# Editing an antibody Fv against a bacterial acyl carrier protein

The target was a bacterial acyl carrier protein, one of a family of small proteins that shuttle acyl chains between enzymes. The site was a largely helical surface with a hydrophobic center and an acidic rim.

Target sequence: MTDEIKLELLADLFECEVEDLSAEMSVDEIENWDSMTKLSLIVLMDDECGKTLTSDGIKAFKTVRDIMDFMG

Starting design: VH: QVQLVQSGAEVKKPGASVKVSCKASGYEGTLYVIHWVRQAPGQGLEWMGWIFFNVDFINFAQIFQGRVTLTRDTSISTAYMDLNRLKSDDTAVYYCARDPDYGARSLLFILAVWGAGTTVTVSS VL: DIQMTQSPSSLSASVGDRVTITCQASQDIGSYLNWYQQQPGKAPKLLIYDASQLQTGVPSRFSGSGSGTDFTFTISSLQPEDIGTYYCQQFYRGLTFGGGTKLEIK

Backbone model:
């Protein structure tokens, strides 16, 4: 999965334009970094990436790059 | 068909705790959310929280923080809601509900399947 | 928290009437809104999801419309079995129910 596709999936999930999302962004800069979005991310990782994301895994994410690296 | 079966009615004194169970059947996976909603007599619906059944991931309405514990046992497909330090205004019917089907992220917060409710009465 | 204001709080209508219930969000919630029916003594039942999508098995006389902050739920021709209380619920940020609209049959 390319970085471009990863950013497109994450932009859709974060309800923002892909042009406004970058790998260097802190997760704290994501406007809707809340429990509902985190749950949607867990489901996205299973559905699109074949990865099991846990609560501890989510807590470890500091940047969008960290999320993208987990996506594979 | 997905069904949610709740435990029976409870009568409690103020200061006690209650644990309501919600057993899911008719679906073999764990990728779903169980929501808890209560309704005091003559009142509207009040969302309490949700638990994701696959991994132990939880969220509560702020007014219940510190009083509500949500757990699940995947081996028997059962979710639990514990409410402690009960007050008389906690008298309500407590419902569990879940999303229609796993497969779409946007559906997780749509309460398509409901249990029949568990009446909890808190009286002195 | 996002507040949901339903109007009216109650209404009375005759079989065959067109019934309209509104729900207003305290902020833009897009189309992240559901409608539920609760008949007396029963659990709530999902009717409409994502503002306008009819749930499987729900009669076509029920419909929903709107986006942003203003939403409308309509029963095109009221039937005796439509008695109950109707609730909107947002899921844009957290989950919040409206106060409900009690529908009685004359």

Met36, Leu39, Ile42 and Val43 formed the center of the site, with Glu15, Asp34, Asp46, Asp47 and Glu48 around it. Antibody residues are marked VH or VL, unmarked residues belong to the target, and numbering is sequential along each chain. All structures and outcomes here were computed predictions, not laboratory measurements. Each variant was built on, and compared with, the best design up to that point, called the incumbent.

## 1. VL Gly30Arg

VL Gly30Arg ranked better than the starting design and became the incumbent. The CDR-L1 glycine had made no stable contact, whereas arginine lay against Glu15 and formed a salt bridge with it. A long, positive side chain probably suited this acidic loop residue, which glycine could not reach.

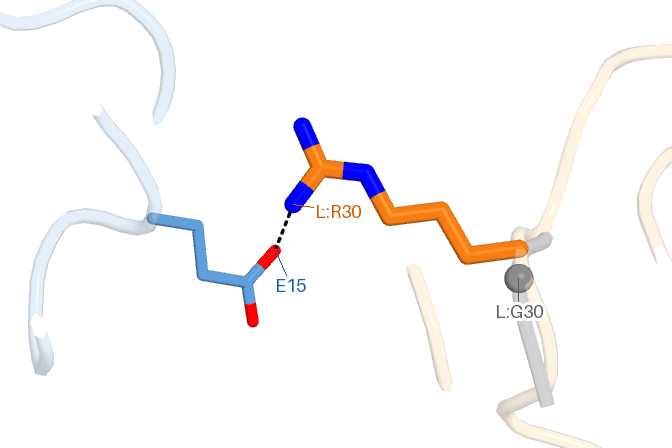
VL Gly30Arg beside Glu15, with the old residue in gray, the new side chain in orange and the target in blue. The close-ups each come from a single predicted structure, whose polar contacts are dashed; the description keeps to bonds found in a majority of the models.

## 2. VH Phe57Met

VH Phe57Met came out behind in the prediction. In CDR-H2, the phenylalanine had rested against Lys38, Leu39, Ile42 and Ser55. Methionine kept all but Ser55, and nearby VH Val55 lost touch with Ile42. A flexible chain apparently covered this surface less well than a broad, rigid ring.

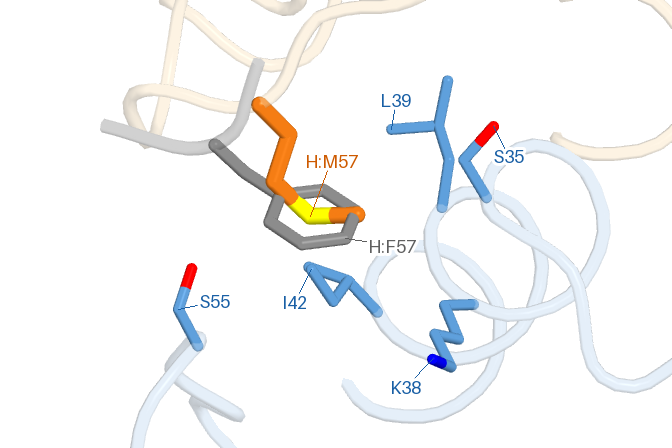
VH Phe57Met with Ser35, Lys38, Leu39, Ile42 and Ser55.

## 3. VH Phe57Leu

VH Phe57Leu ranked worse. Leucine reached only Lys38 and Leu39, giving up Ile42 and Ser55. VH Val33 gained Leu39 and VH Trp50 gained Met36, but VH Phe52 lost Val43, VH Val55 lost Ile42, and VH Asn59 lost a hydrogen bond to Ser35. Hydrophobicity alone seemed insufficient, so the ring's shape and reach probably mattered.

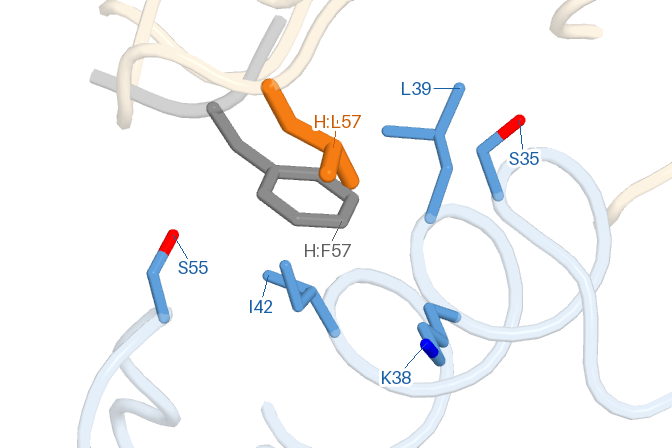
VH Phe57Leu with Ser35, Lys38, Leu39, Ile42 and Ser55.

## 4. VH Arg105Ile

VH Arg105Ile was expected to hurt binding. In the incumbent, this CDR-H3 arginine touched Ser40 and formed a salt bridge with Asp12. Isoleucine met Ser40, Val43 and Leu44, but the added nonpolar contact apparently did not repay the loss of the charge pair.

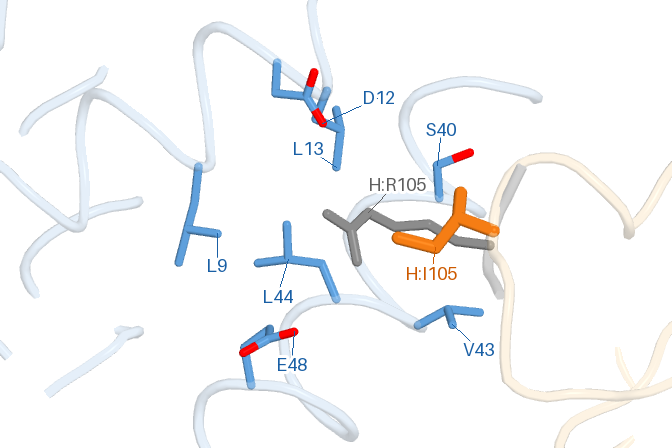
VH Arg105Ile among Asp12, Ser40, Val43, Leu44 and Glu48.

## 5. VH Phe109Tyr

With VH Phe109Tyr, the design ranked worse. The CDR-H3 ring still lay against Met36 and Leu39 and gained a hydrogen bond to the Met36 backbone, while VL Leu95 lost its contact with Met36. The hydroxyl may have been costly to bury, or may have disturbed the close fit around the methionine.

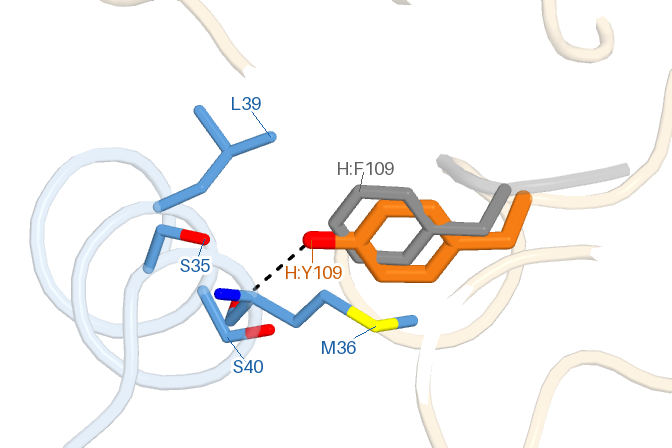
VH Phe109Tyr with Ser35, Met36, Leu39 and Ser40.

## 6. VL Tyr32His

VL Tyr32His came out ahead in the prediction and was carried forward. Like tyrosine, the CDR-L1 histidine leaned on Glu15 and hydrogen-bonded to it. Elsewhere, VH Arg105 gained a salt bridge with Glu48, and VL Arg30 lost its close packing with Glu15 while remaining paired by charge. The smaller ring may have allowed a favorable shift, but its own contacts did not explain the gain.

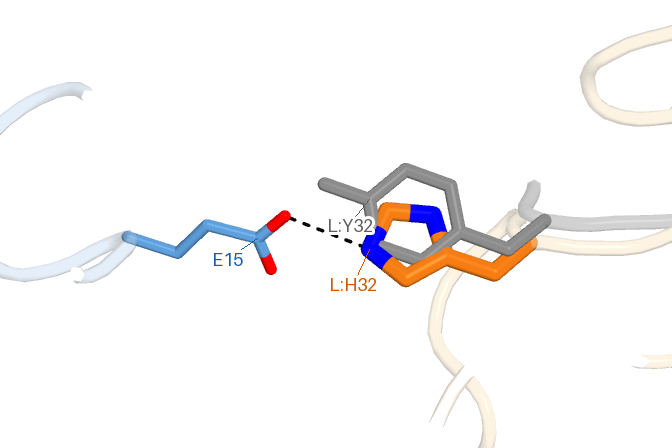
VL Tyr32His beside Glu15.

## 7. VH Phe57Ser + VL Phe91Trp

VH Phe57Ser + VL Phe91Trp ranked worse. Serine abandoned the ring's contacts with Lys38, Leu39 and Ile42, and VH Asn59 lost Ser35. In CDR-L3, tryptophan settled against Met36, which phenylalanine had only grazed. VH Arg105 also gained a salt bridge with Asp12, and VL Arg30 a hydrogen bond to the Glu15 backbone. Variants 2 and 3 made the missing VH ring the likelier cause, although neither edit was tested alone.

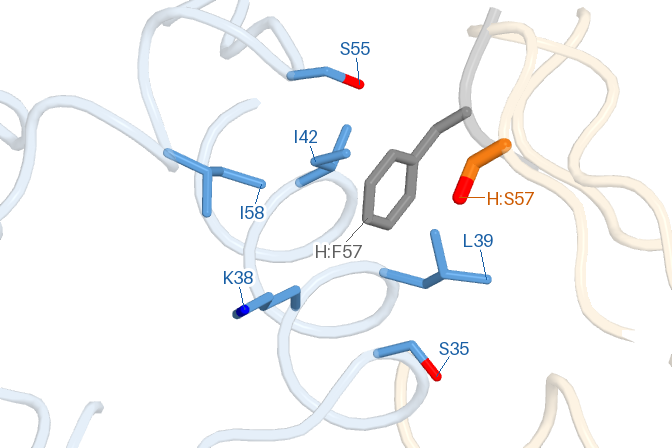
VH Phe57Ser with Ser35, Lys38, Leu39, Ile42, Ser55 and Ile58.

## 8. VH Leu31Lys + VL Phe91His

VH Leu31Lys + VL Phe91His was expected to help binding, and both edits entered the incumbent. The CDR-H1 leucine had lain against Asp46 with no means of answering its charge. Lysine kept that contact and formed salt bridges with Asp46 and Asp47. The VL histidine, like the phenylalanine before it, only brushed Met36. Charge pairing was a plausible explanation, but the two contributions were not separated.

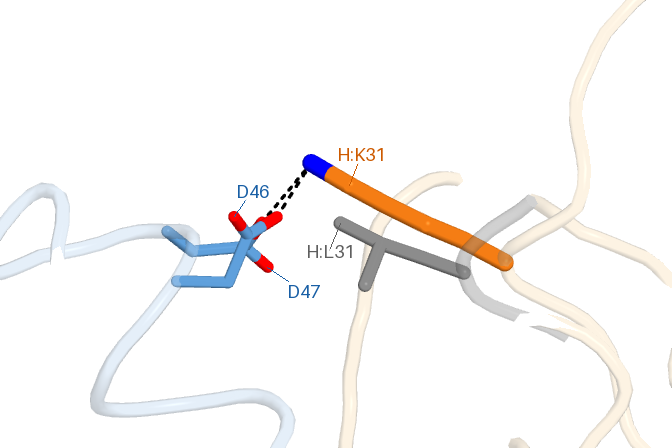
VH Leu31Lys beside Asp46 and Asp47.

## 9. VH Asn54Lys + VL Gln55His + VL Gly94Asn

VH Asn54Lys + VL Gln55His + VL Gly94Asn ranked about level with the incumbent and was not kept. The CDR-H2 lysine formed a salt bridge with Asp46, where asparagine had made no lasting contact. VL position 55 stayed off the target, and VL position 94 remained at the fringe of Met36. VH Phe57 gained Ile58 as VH Val55 lost Ile42. The new bridge may have added little, since VH Lys31 already engaged Asp46, or the other edits may have offset it.

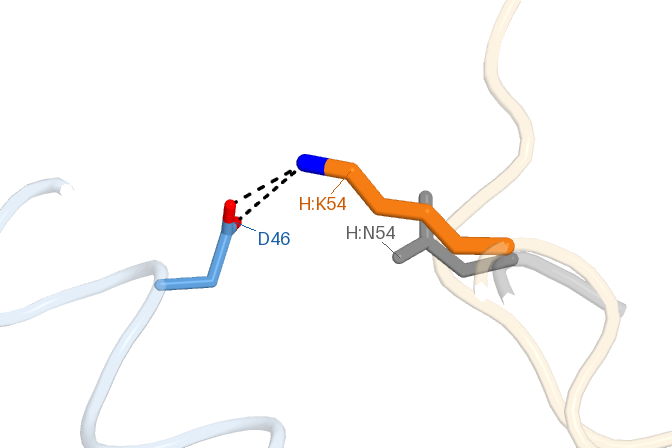
VH Asn54Lys beside Asp46.

## 10. VH Gly103Ala

VH Gly103Ala left the ranking essentially unchanged and was set aside. The CDR-H3 glycine had skimmed Asp47, and alanine made no persistent contact. So marginal a position apparently had little to gain or lose from a methyl group.

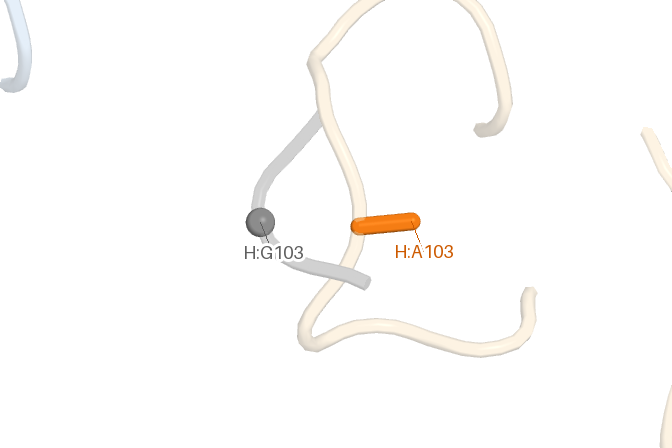
VH Gly103Ala, with no target residue near enough to be drawn.

## 11. VH Phe52Met + VH Phe57Val + VH Arg105Ser

VH Phe52Met + VH Phe57Val + VH Arg105Ser came out far behind in the prediction. Methionine preserved the CDR-H2 contacts with Leu39, Ile42 and Val43, but valine lost Lys38, Leu39 and Ile42 and scarcely reached Ser55. Serine touched Ser40 and Val43, surrendering Leu44 and the salt bridge with Glu48. VH Val33 picked up Leu39. The decline fitted the earlier losses at VH positions 57 and 105, though it could not be divided among the edits.

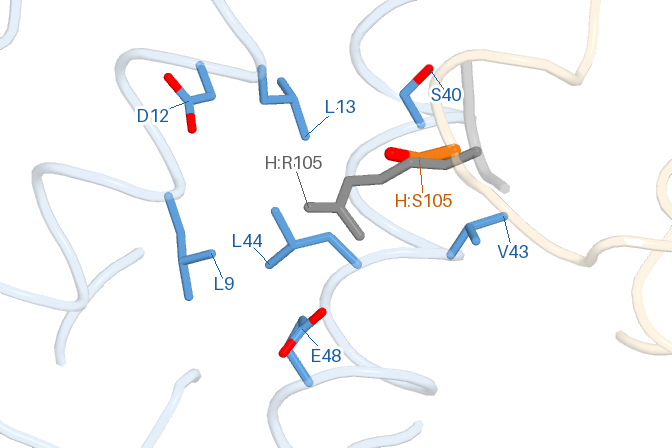
VH Arg105Ser among Asp12, Ser40, Val43, Leu44 and Glu48.

## 12. VL Arg30Lys

VL Arg30Lys ranked about the same, and arginine stayed. The salt bridge with Glu15 gave way to a hydrogen bond with that residue's backbone. Either long, positive side chain seemed acceptable here, suggesting that the exact pairing was not critical.

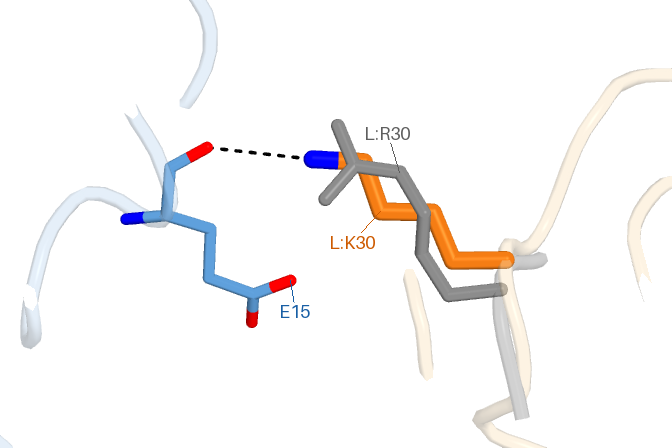
VL Arg30Lys beside Glu15.

## 13. VH Phe52Tyr + VH Asn54Lys + VH Tyr102Gly

VH Phe52Tyr + VH Asn54Lys + VH Tyr102Gly ranked better and became the incumbent. The new tyrosine covered Leu39, Ile42 and Val43 as phenylalanine had, lysine added a salt bridge with Asp46, and VH Phe57 gained Ile58. VH position 102, in CDR-H3, had no stable contact before or after. The same bridge and Ile58 contact had appeared in variant 9 without a net gain, so the contacts alone did not account for this result. The added hydroxyl or a more flexible CDR-H3 may have contributed.

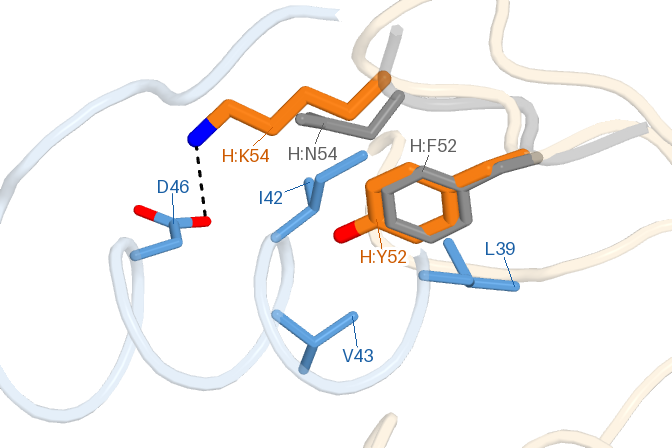
VH Phe52Tyr + VH Asn54Lys with Leu39, Ile42, Val43 and Asp46.

## 14. VH Gly103Ala

VH Gly103Ala, made on the new incumbent, came out level in the prediction and was not retained. Glycine had made glancing contact with Val43 and Asp47, while alanine held neither. As in variant 10, these faint contacts seemed dispensable.

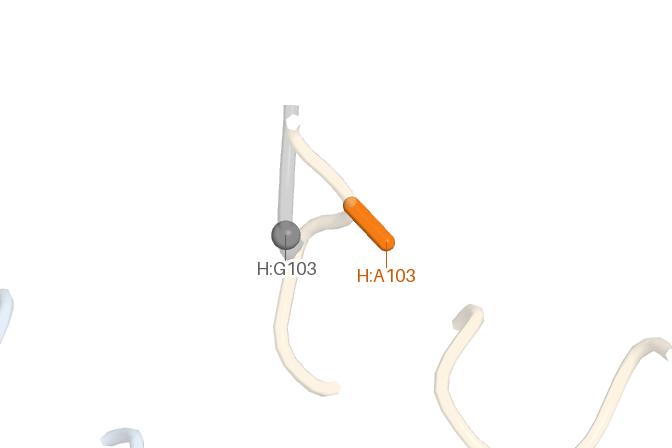
VH Gly103Ala in the updated CDR-H3, with no target residue close enough to show.

## 15. VH Gly103Ala + VH Ala104Leu

VH Gly103Ala + VH Ala104Leu made no clear difference to the ranking, and the incumbent stood. The new alanine brushed Val43 and Asp47 much as glycine had, and leucine engaged the target no more than the alanine it replaced. The extra hydrophobic bulk presumably had no surface to bury.

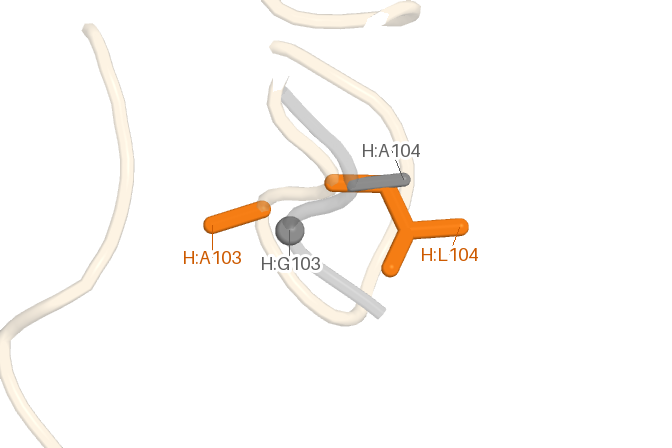
VH Gly103Ala + VH Ala104Leu, with no target residue within drawing range.

## 16. VH Phe109Leu

VH Phe109Leu ranked far worse. Phenylalanine had spanned Met36 and Leu39, whereas leucine reached only Met36 and probably left a gap in the hydrophobic center. Together with variant 5, this suggested a need for a full-sized ring without a polar tip.

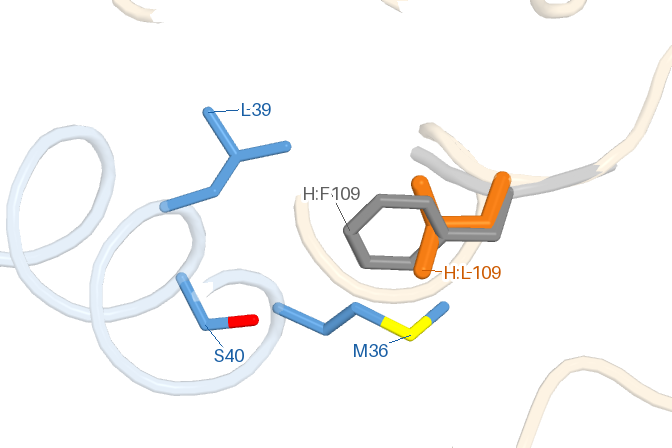
VH Phe109Leu with Met36, Leu39 and Ser40.

## The final design and what the target favors

Variant 13 was the best design overall, ranking far better than the start, with a confidently predicted interface. It carried VH Leu31Lys + VH Phe52Tyr + VH Asn54Lys + VH Tyr102Gly and VL Gly30Arg + VL Tyr32His + VL Phe91His.

Final design: VH: QVQLVQSGAEVKKPGASVKVSCKASGYEGTKYVIHWVRQAPGQGLEWMGWIYFKVDFINFAQIFQGRVTLTRDTSISTAYMDLNRLKSDDTAVYYCARDPDGGARSLLFILAVWGAGTTVTVSS VL: DIQMTQSPSSLSASVGDRVTITCQASQDIRSHLNWYQQQPGKAPKLLIYDASQLQTGVPSRFSGSGSGTDFTFTISSLQPEDIGTYYCQQHYRGLTFGGGTKLEIK

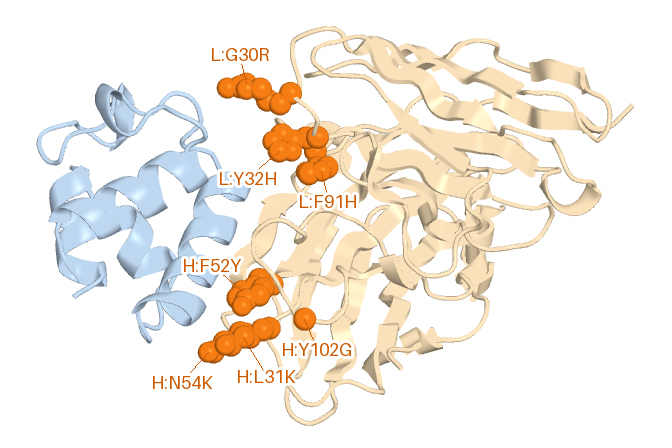
The final complex, with the target in pale blue, the Fv in pale orange and side chains differing from the start as orange spheres.

At the center, the predictions favored aromatic coverage of Met36, Leu39, Ile42 and Val43. Phenylalanine was preferred to every replacement tried at VH positions 57 and 109, while VH position 52 accommodated phenylalanine or tyrosine. VH Trp50, VH Leu108 and VL Leu95 completed this surface but were never varied.

At the rim, the predictions favored positive or hydrogen-bonding side chains. VH Arg105 paired with Glu48, VH Lys31 with Asp46 and Asp47, and VH Lys54 with Asp46, although neither lysine was tested alone. The unedited VL Arg93 paired with Asp34. Near Glu15, histidine was preferred at VL position 32 and arginine or lysine at VL position 30, though the arginine showed no stable contact in the final model.

The predictions argued against shrinking VH Phe57 or VH Phe109, adding a hydroxyl to the latter, or removing the charge of VH Arg105. Added bulk at VH positions 103 and 104 brought no expected benefit, and a new hydrogen bond or salt bridge did not by itself ensure a better rank.